# Shaping a minibinder against HPr

The surface this binder covers is mostly helical: a patch of nonpolar side chains, bordered by a histidine and some positively charged residues. It belongs to a phosphotransferase system HPr family protein from Spirochaetaceae. All structures and binding effects described here, however reasonable they look, are computed rather than measured.

Target sequence: MITRELTVTNPKGIHVRPSGLLYKAALKHQSRIVLSKNGQQADCREIVMILALGAQQGDIITLQVEGPDEVEAAAEIEEIFSLNFMDTD

Starting binder, 68 residues: SNSAEEEIEERIENIFFRRLFPKVYKKFRRLKKLPRTKRTRRELRILRKVLRILKSDLGIPDKDYPDI

In silico complex, binder last:
Amino acid sequence: MITRELTVTNPKGIHVRPSGLLYKAALKHQSRIVLSKNGQQADCREIVMILALGAQQGDIITLQVEGPDEVEAAAEIEEIFSLNFMDTD
Amino acid sequence: SNSAEEEIEERIENIFFRRLFPKVYKKFRRLKKLPRTKRTRRELRILRKVLRILKSDLGIPDKDYPDI
């Protein structure tokens, strides 16, 4: 299992487009990908749970990834966060 | 080109969330009819938050769905 702490840096937070990116990443991998904020957990295969986090700029998110491709899956999620959810505005 | 592929992906994504909204709204409406418990109150808060995010990002007018 891989555990990381990630910061939401995009101004709008994890709204519809970032949630879609995380969701699509989760579907590519066989590992379970869970994001947590203040005890609220979101399995990234559940789009409603990702949106429900309501994560905003500056929030610290705990990433937990466990499975056969956990290294690759964690790297993809970390990259999405580091690229500011590929938001080009 | 990459630009055309990005546009198609954005359209697919928009359709996905536009179909998601009524499913979440239907669950929200069903939960509002249940007795209020700690669990039901928490679930209603979560669904209301999700619906507000979807409503805003999809450009659904505030006057539509006033019970959110």
């Amino acid at each position: 299992m891989i555990t990381r702490e990630l910061t939401v840096t995009n101004p709008k937070g994890i709204h519809v487009r970032p949630s879609g990116l995380l969701y699509k990443a989760a579907l590519k991998h066989q590992s379970r990908i869970v994001l947590s904020k203040n005890g609220q957990q979101a399995d990234c295969r559940e789009i409603v749970m990702i949106l429900a986090l309501g994560a905003q700029q500056g929030d610290i998110i705990t990433l937990q990834v466990e499975g056969p491709d956990e290294v690759e899956a964690a790297a993809e999620i970390e990259e999405i966060f580091s690229l500011n959810f590929m938001d080009t505005d | 080109s990459n630009s055309a592929e990005e546009e198609i992906e954005e359209r697919i994504e928009n359709i996905f969330f536009r179909r998601l909204f009524p499913k979440v709204y239907k669950k929200f409406r069903r939960l509002k009819k249940l007795p209020r418990t700690k669990r039901t109150r928490r679930e209603l808060r979560i669904l209301r938050k999700v619906l507000r995010i979807l409503k805003s990002d999809l450009g659904i007018p505030d006057k539509d769905y006033p019970d959110i």

Two binder helices lie across the patch. From the first, Phe16, Phe17 and Leu20 gather around target Ile47. From the second, Val50, Ile53 and Leu54 meet target Leu51, while Asp57 supplies hydrogen bonds. Every mutation is in the binder, and each variant is made from and compared with the baseline, the best design so far.

## Leucine in place of Ile46, tyrosine in place of Lys49

In the second helix, Ile46 grazes target Ala52, while Lys49 hydrogen-bonds to that alanine's backbone and lies near the like charge of target Lys37. The variant is predicted to bind worse and is set aside. Tyr49 rests on target Gly54, but binder Asp57 loses its hydrogen bonds and binder Phe17 leaves target Gly20. Those losses may outweigh the new packing.

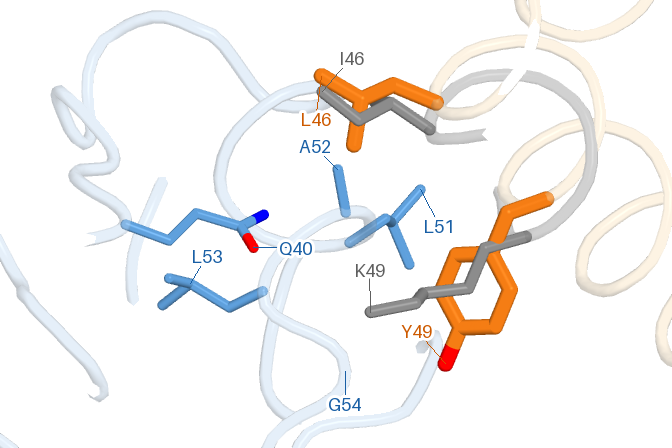
Leu46 and Tyr49 near target Gln40, Leu51, Ala52 and Gly54, with old side chains gray, new ones orange and target residues blue. These views use one predicted model apiece and draw its polar contacts as dashes; a bond that most other predictions lack is treated as absent in the text.

## Lysine in place of Phe16, threonine in place of Asp57

Phe16 lies against target Tyr23 and Ile47, and Asp57 hydrogen-bonds to target His15 and the backbone of target Val16. Replacing both is predicted to be severely damaging, and no reliable bound arrangement emerges. Putting a charge on a nonpolar surface could be responsible, as could removing the carboxylate.

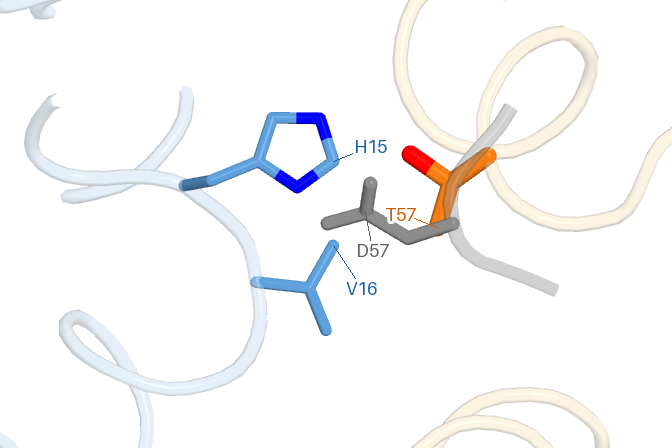
Threonine in place of Asp57, beside target His15 and Val16.

## Asparagine in place of Ile53, tyrosine in place of Leu54

Both original side chains press against target Leu51. Together, these mutations are predicted to diminish binding greatly. The binder's placement becomes uncertain, perhaps because a small amide and a bulky phenol make a poor cover for a leucine.

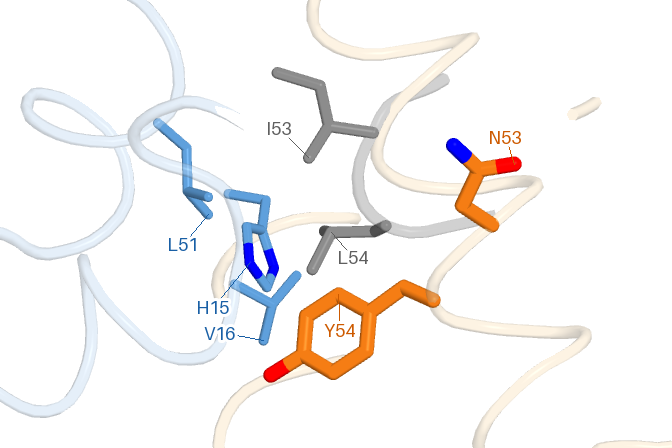
Asn53 and Tyr54 with target His15, Val16 and Leu51.

## Lysine in place of Ile46

Ile46, in only marginal contact with target Ala52, now changes alone. The mutation is predicted to be advantageous, and Lys46 joins the baseline. It sits more fully against Ala52, suggesting that lysine's long, flexible hydrocarbon stem reaches the surface while its charged tip can stay in water.

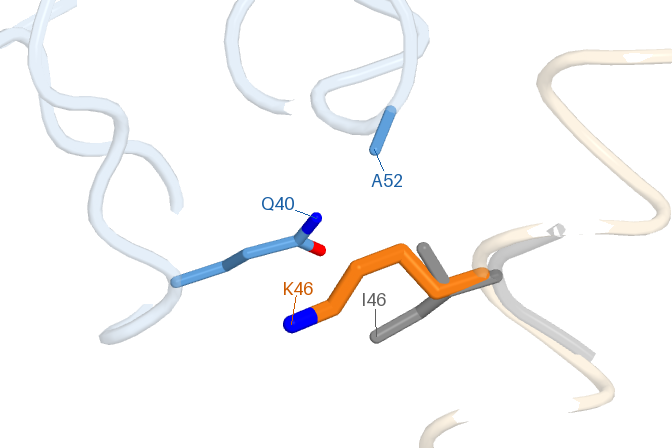
Lysine in place of Ile46, near target Gln40 and Ala52.

## Leucine in place of Val24, isoleucine in place of Leu54

Val24, in the first helix, brushes target Val48, and Leu54 contacts target Leu51. This variant is predicted to bind much worse. Leu24 settles on Val48 and Ile54 still meets Leu51, but the first helix changes partners. Despite gains that include a salt bridge from binder Glu9 to target Lys24, binder Phe16, Phe17 and Leu20 lose target Tyr23, Gly20 and Ile47, respectively. Even conservative mutations can apparently shift the wider fit.

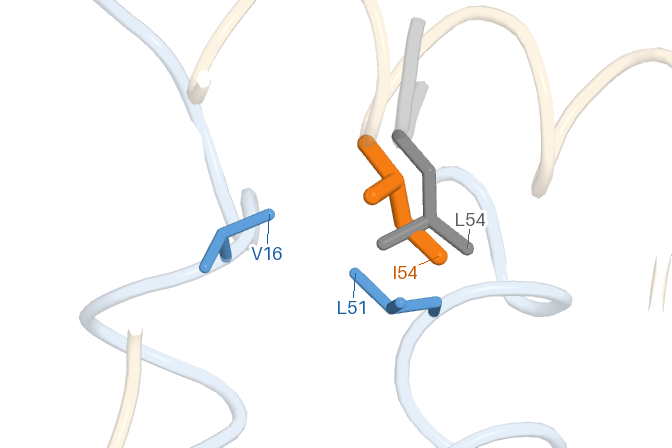
Isoleucine in place of Leu54, with target Val16 and Leu51.

## Alanine in place of Glu13

In the current baseline, Glu13 of the first helix lies along target Arg17 and forms a salt bridge with it. Shortening it is predicted to diminish binding. Alanine makes no lasting target contact, so the missing charge pair is the likely cost.

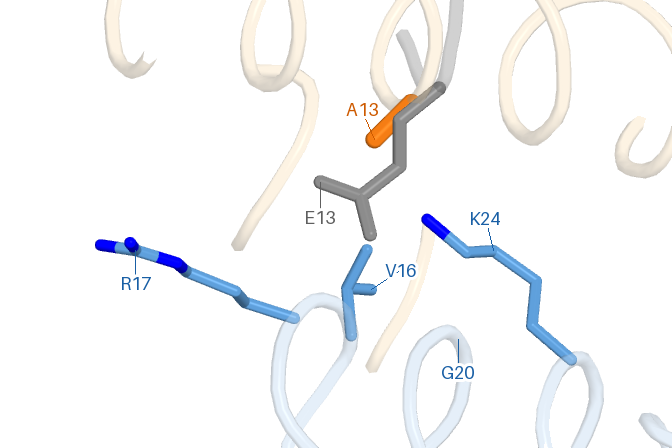
Alanine in place of Glu13, near target Val16, Arg17, Gly20 and Lys24.

## Methionine in place of Leu20, glutamate in place of Asp57

Leu20 covers target Ile47 and Val48, while Asp57 engages target His15 and Val16. The pair is predicted to be very damaging, leaving no dependable model of the complex. Glutamate keeps the charge but may overshoot the hydrogen-bond partners, and flexible methionine may fit less snugly than leucine.

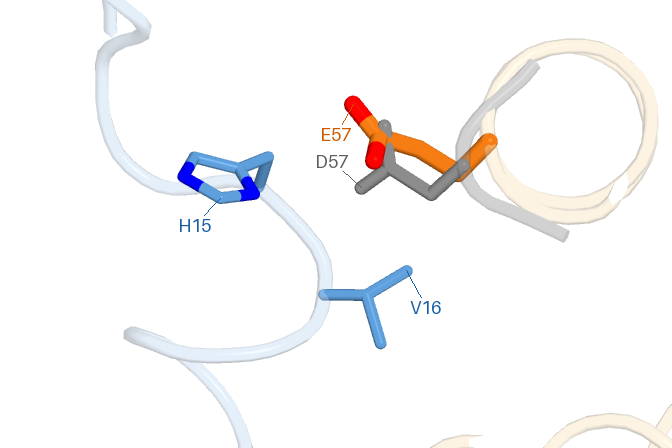
Glutamate in place of Asp57, beside target His15 and Val16.

## Proline in place of Leu20, glutamate in place of Asp57

The same residues change: the leucine over target Ile47 and Val48, and the aspartate at target His15 and Val16. This variant is also predicted to bind far worse, with no clear docking position. Proline tends to disrupt helices, but since both variants carry Glu57, neither isolates the role of position 20.

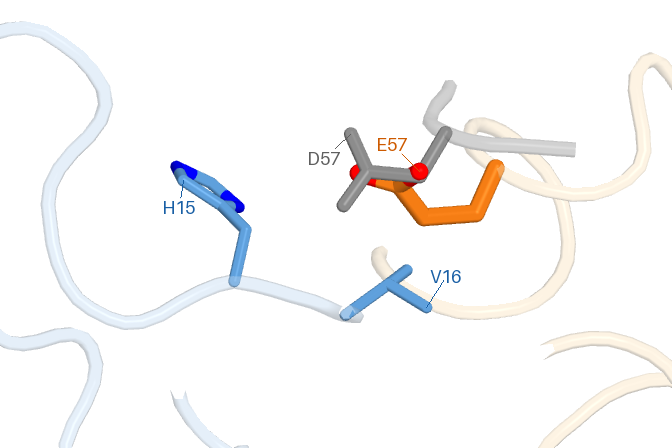
Target His15 and Val16, with glutamate in place of binder Asp57.

## Isoleucine in place of Val24

Val24, which just reaches target Val48, grows by one carbon. The mutation is predicted to diminish binding sharply. Ile24 makes fuller contact with Val48, so the contacts do not explain the result. Limited room is one possibility, consistent with the earlier variant carrying Leu24.

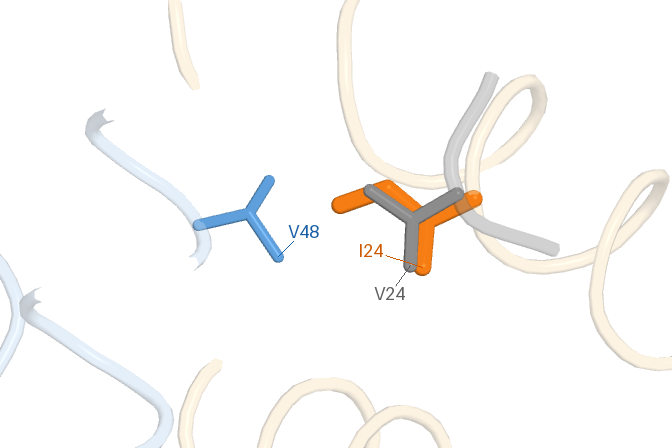
Isoleucine in place of Val24, next to target Val48.

## Phenylalanine in place of Leu54

Here an aromatic ring replaces the leucine resting on target Leu51. The variant is predicted to bind much worse and cannot be placed reliably. Position 54 seems to need leucine's particular shape, a reading that also fits the variants with tyrosine or isoleucine there.

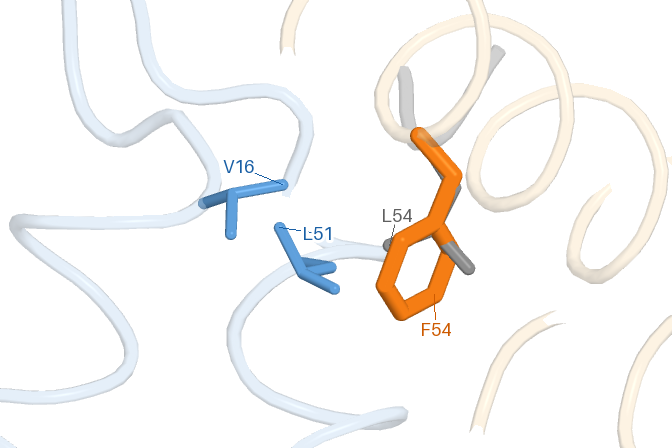
Phenylalanine in place of Leu54, with target Val16 and Leu51.

## Tyrosine in place of Phe17

Phe17 nestles against target Val16, Gly20 and Ile47. Adding a hydroxyl is predicted to be highly damaging. Tyr17 still touches Val16 and Ile47, and it hydrogen-bonds to the backbone of Val16 and Gly20. These bonds probably fail to repay the cost of stripping water from the hydroxyl and fitting it into a tight space.

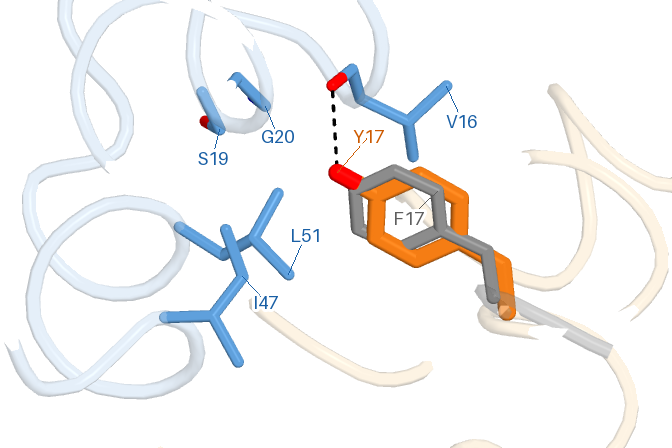
Tyrosine in place of Phe17, among target Val16, Ser19, Gly20, Ile47 and Leu51.

## Glutamine in place of Glu10

Glu10, in the first helix, forms a salt bridge with target Arg17 in the starting design but only skims it in this baseline. The mutation is predicted to be tolerated, with essentially no change, and is not kept. Gln10 skims Arg17 too, so charge seems to matter little at such a slight contact.

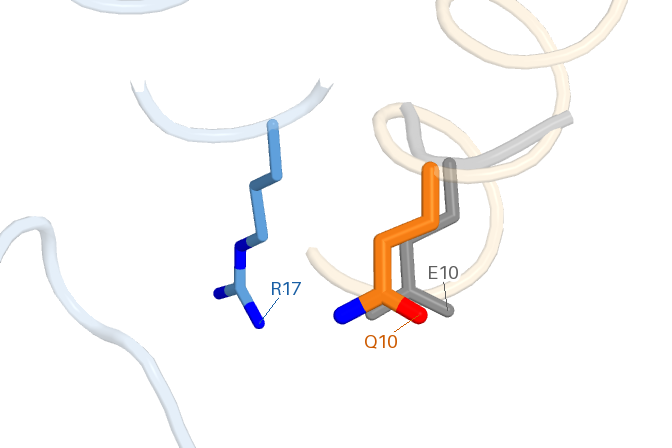
Glutamine in place of Glu10, near target Arg17.

## Arginine in place of Lys27, isoleucine in place of Lys49

Lys27, in the first helix, has no regular target partner, whereas Lys49 hydrogen-bonds to the backbone of target Ala52. The combination is predicted to boost binding, and both mutations enter the baseline. Ile49 leans on Ala52, Arg27 stays off the interface, and binder Asp57 gains a salt bridge to target Lys12. Compact nonpolar packing may suit this edge better than lysine or the earlier tyrosine, although neither mutation can be credited alone.

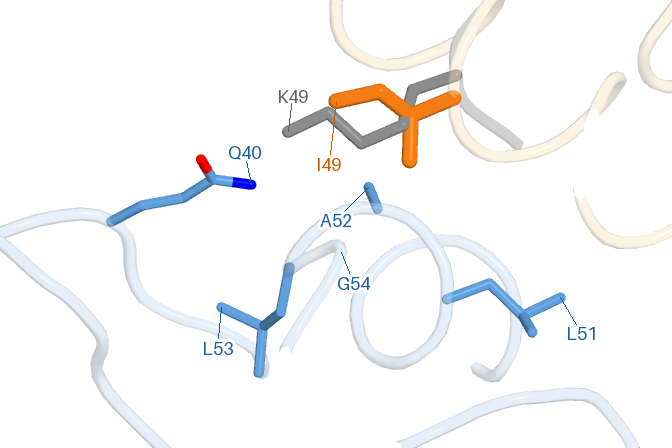
Isoleucine in place of Lys49, near target Gln40, Leu51, Ala52 and Gly54.

## Alanine in place of Asp62, valine in place of Ile68

Both residues sit in the binder's C-terminal loop, without persistent target contacts. The variant is predicted to bind far worse, and its position on the target is unresolved. No direct contact accounts for this, though the loop might support the binder's own fold.

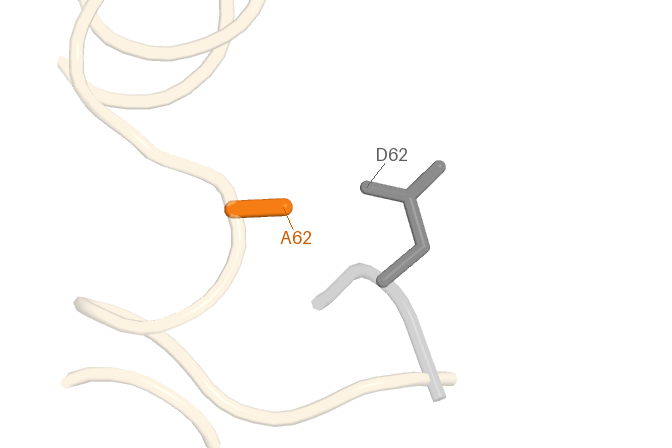
Alanine in place of Asp62, with the variant laid onto the baseline's pose.

## Arginine in place of Lys26, valine in place of Ile68

Neither Lys26, in the first helix, nor the terminal Ile68 consistently touches the target. Changing them together is predicted to be strongly damaging. Their replacements also stay off the interface, leaving the result unexplained.

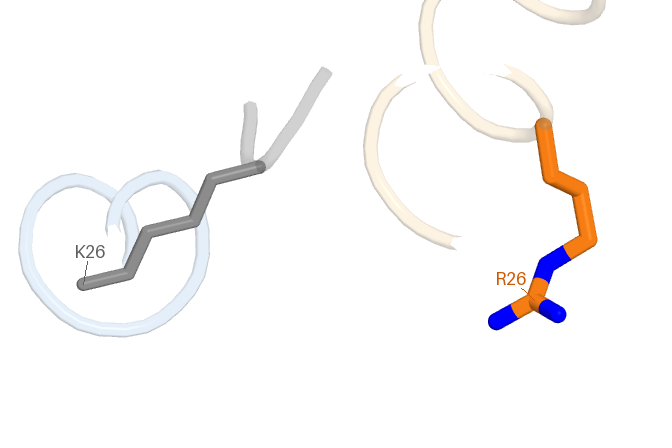
Arginine in place of Lys26, with the baseline binder laid onto the variant's pose.

## Arginine in place of Lys26, alanine in place of Asp62

Lys26 and Asp62 both lack stable target partners. This pairing is predicted to diminish binding greatly and yields no trustworthy bound arrangement. Again the contacts offer no reason. Arg26, Ala62 and Val68 appear only in pairs, and no single one is common to all three variants.

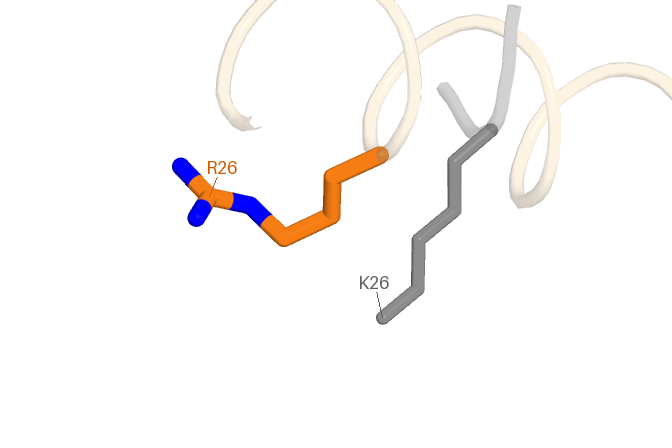
Arginine in place of Lys26, with the variant laid onto the baseline's pose.

## Proline in place of Asn2, asparagine in place of Glu6

Asn2, in the N-terminal loop, and Glu6, early in the first helix, make no sustained target contact. The variant is predicted to bind much worse, with no well-defined placement. The interface gives no explanation, but the start of the helix may be destabilized.

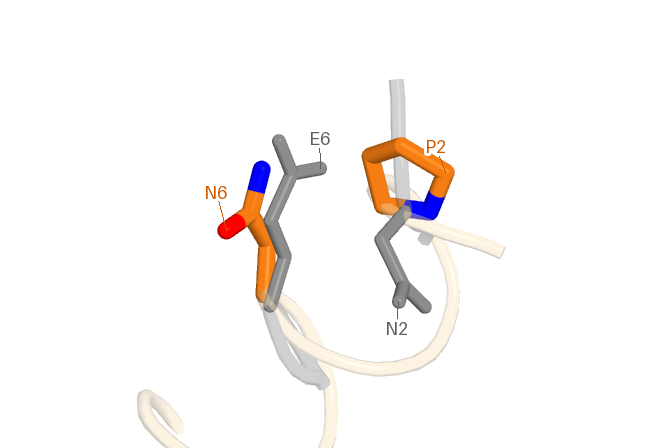
Pro2 and Asn6, with the variant laid onto the baseline's pose.

## Leucine in place of Glu7, alanine in place of Lys38

Glu7 in the first helix and Lys38 in the second both lie outside the interface. Their replacement is predicted to leave binding about the same, so the baseline stands. Neither new side chain engages the target, and the original charges appear dispensable as a pair.

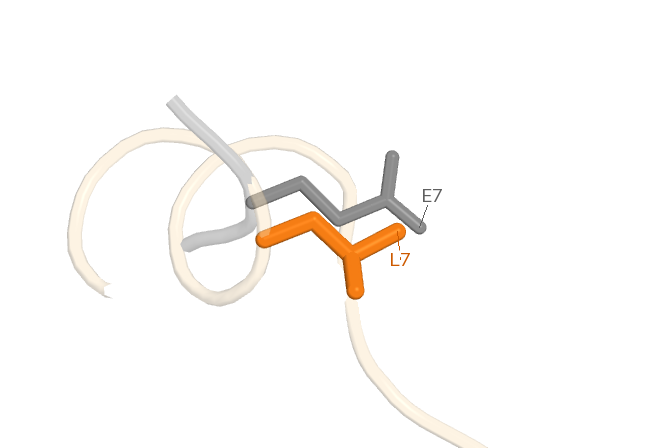
Leucine in place of Glu7, with no target residue close enough to show.

## The resulting design

The best design carries arginine in place of Lys27, lysine in place of Ile46 and isoleucine in place of Lys49. It is predicted to bind far better than the starting binder, with a confidently modelled interface.

Final sequence: SNSAEEEIEERIENIFFRRLFPKVYKRFRRLKKLPRTKRTRRELRKLRIVLRILKSDLGIPDKDYPDI

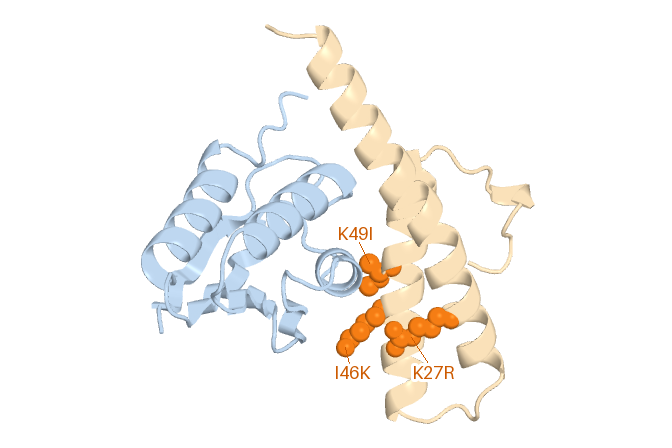
The final complex, with the target pale blue, the binder pale orange and the side chains that differ from the start as orange spheres.

## What this target wants from a binder

The predictions favor a closely fitted nonpolar core. Binder Phe16, Phe17 and Leu20 surround target Ile47 and extend to target Tyr23, Val16 and Val48, respectively. The aliphatic Val50, Ile53 and Leu54 of the binder cover target Leu51. At the edge, the favored side chains lie against target Ala52: a long lysine at position 46, which also reaches target Gln40, and isoleucine at 49, seen only together with binder Arg27.

Among polar contacts, the predictions favor aspartate at binder position 57, where it engages target Lys12, His15 and the Val16 backbone, although it is never mutated alone. They also favor glutamate over alanine at position 13, even though its salt bridge to target Arg17 is not a steady feature of the final complex.

The predictions argue against a hydroxyl on binder Phe17, an aromatic ring at 54 and extra bulk at 24. They also suggest caution near the binder's ends, where paired mutations can be costly without touching the target.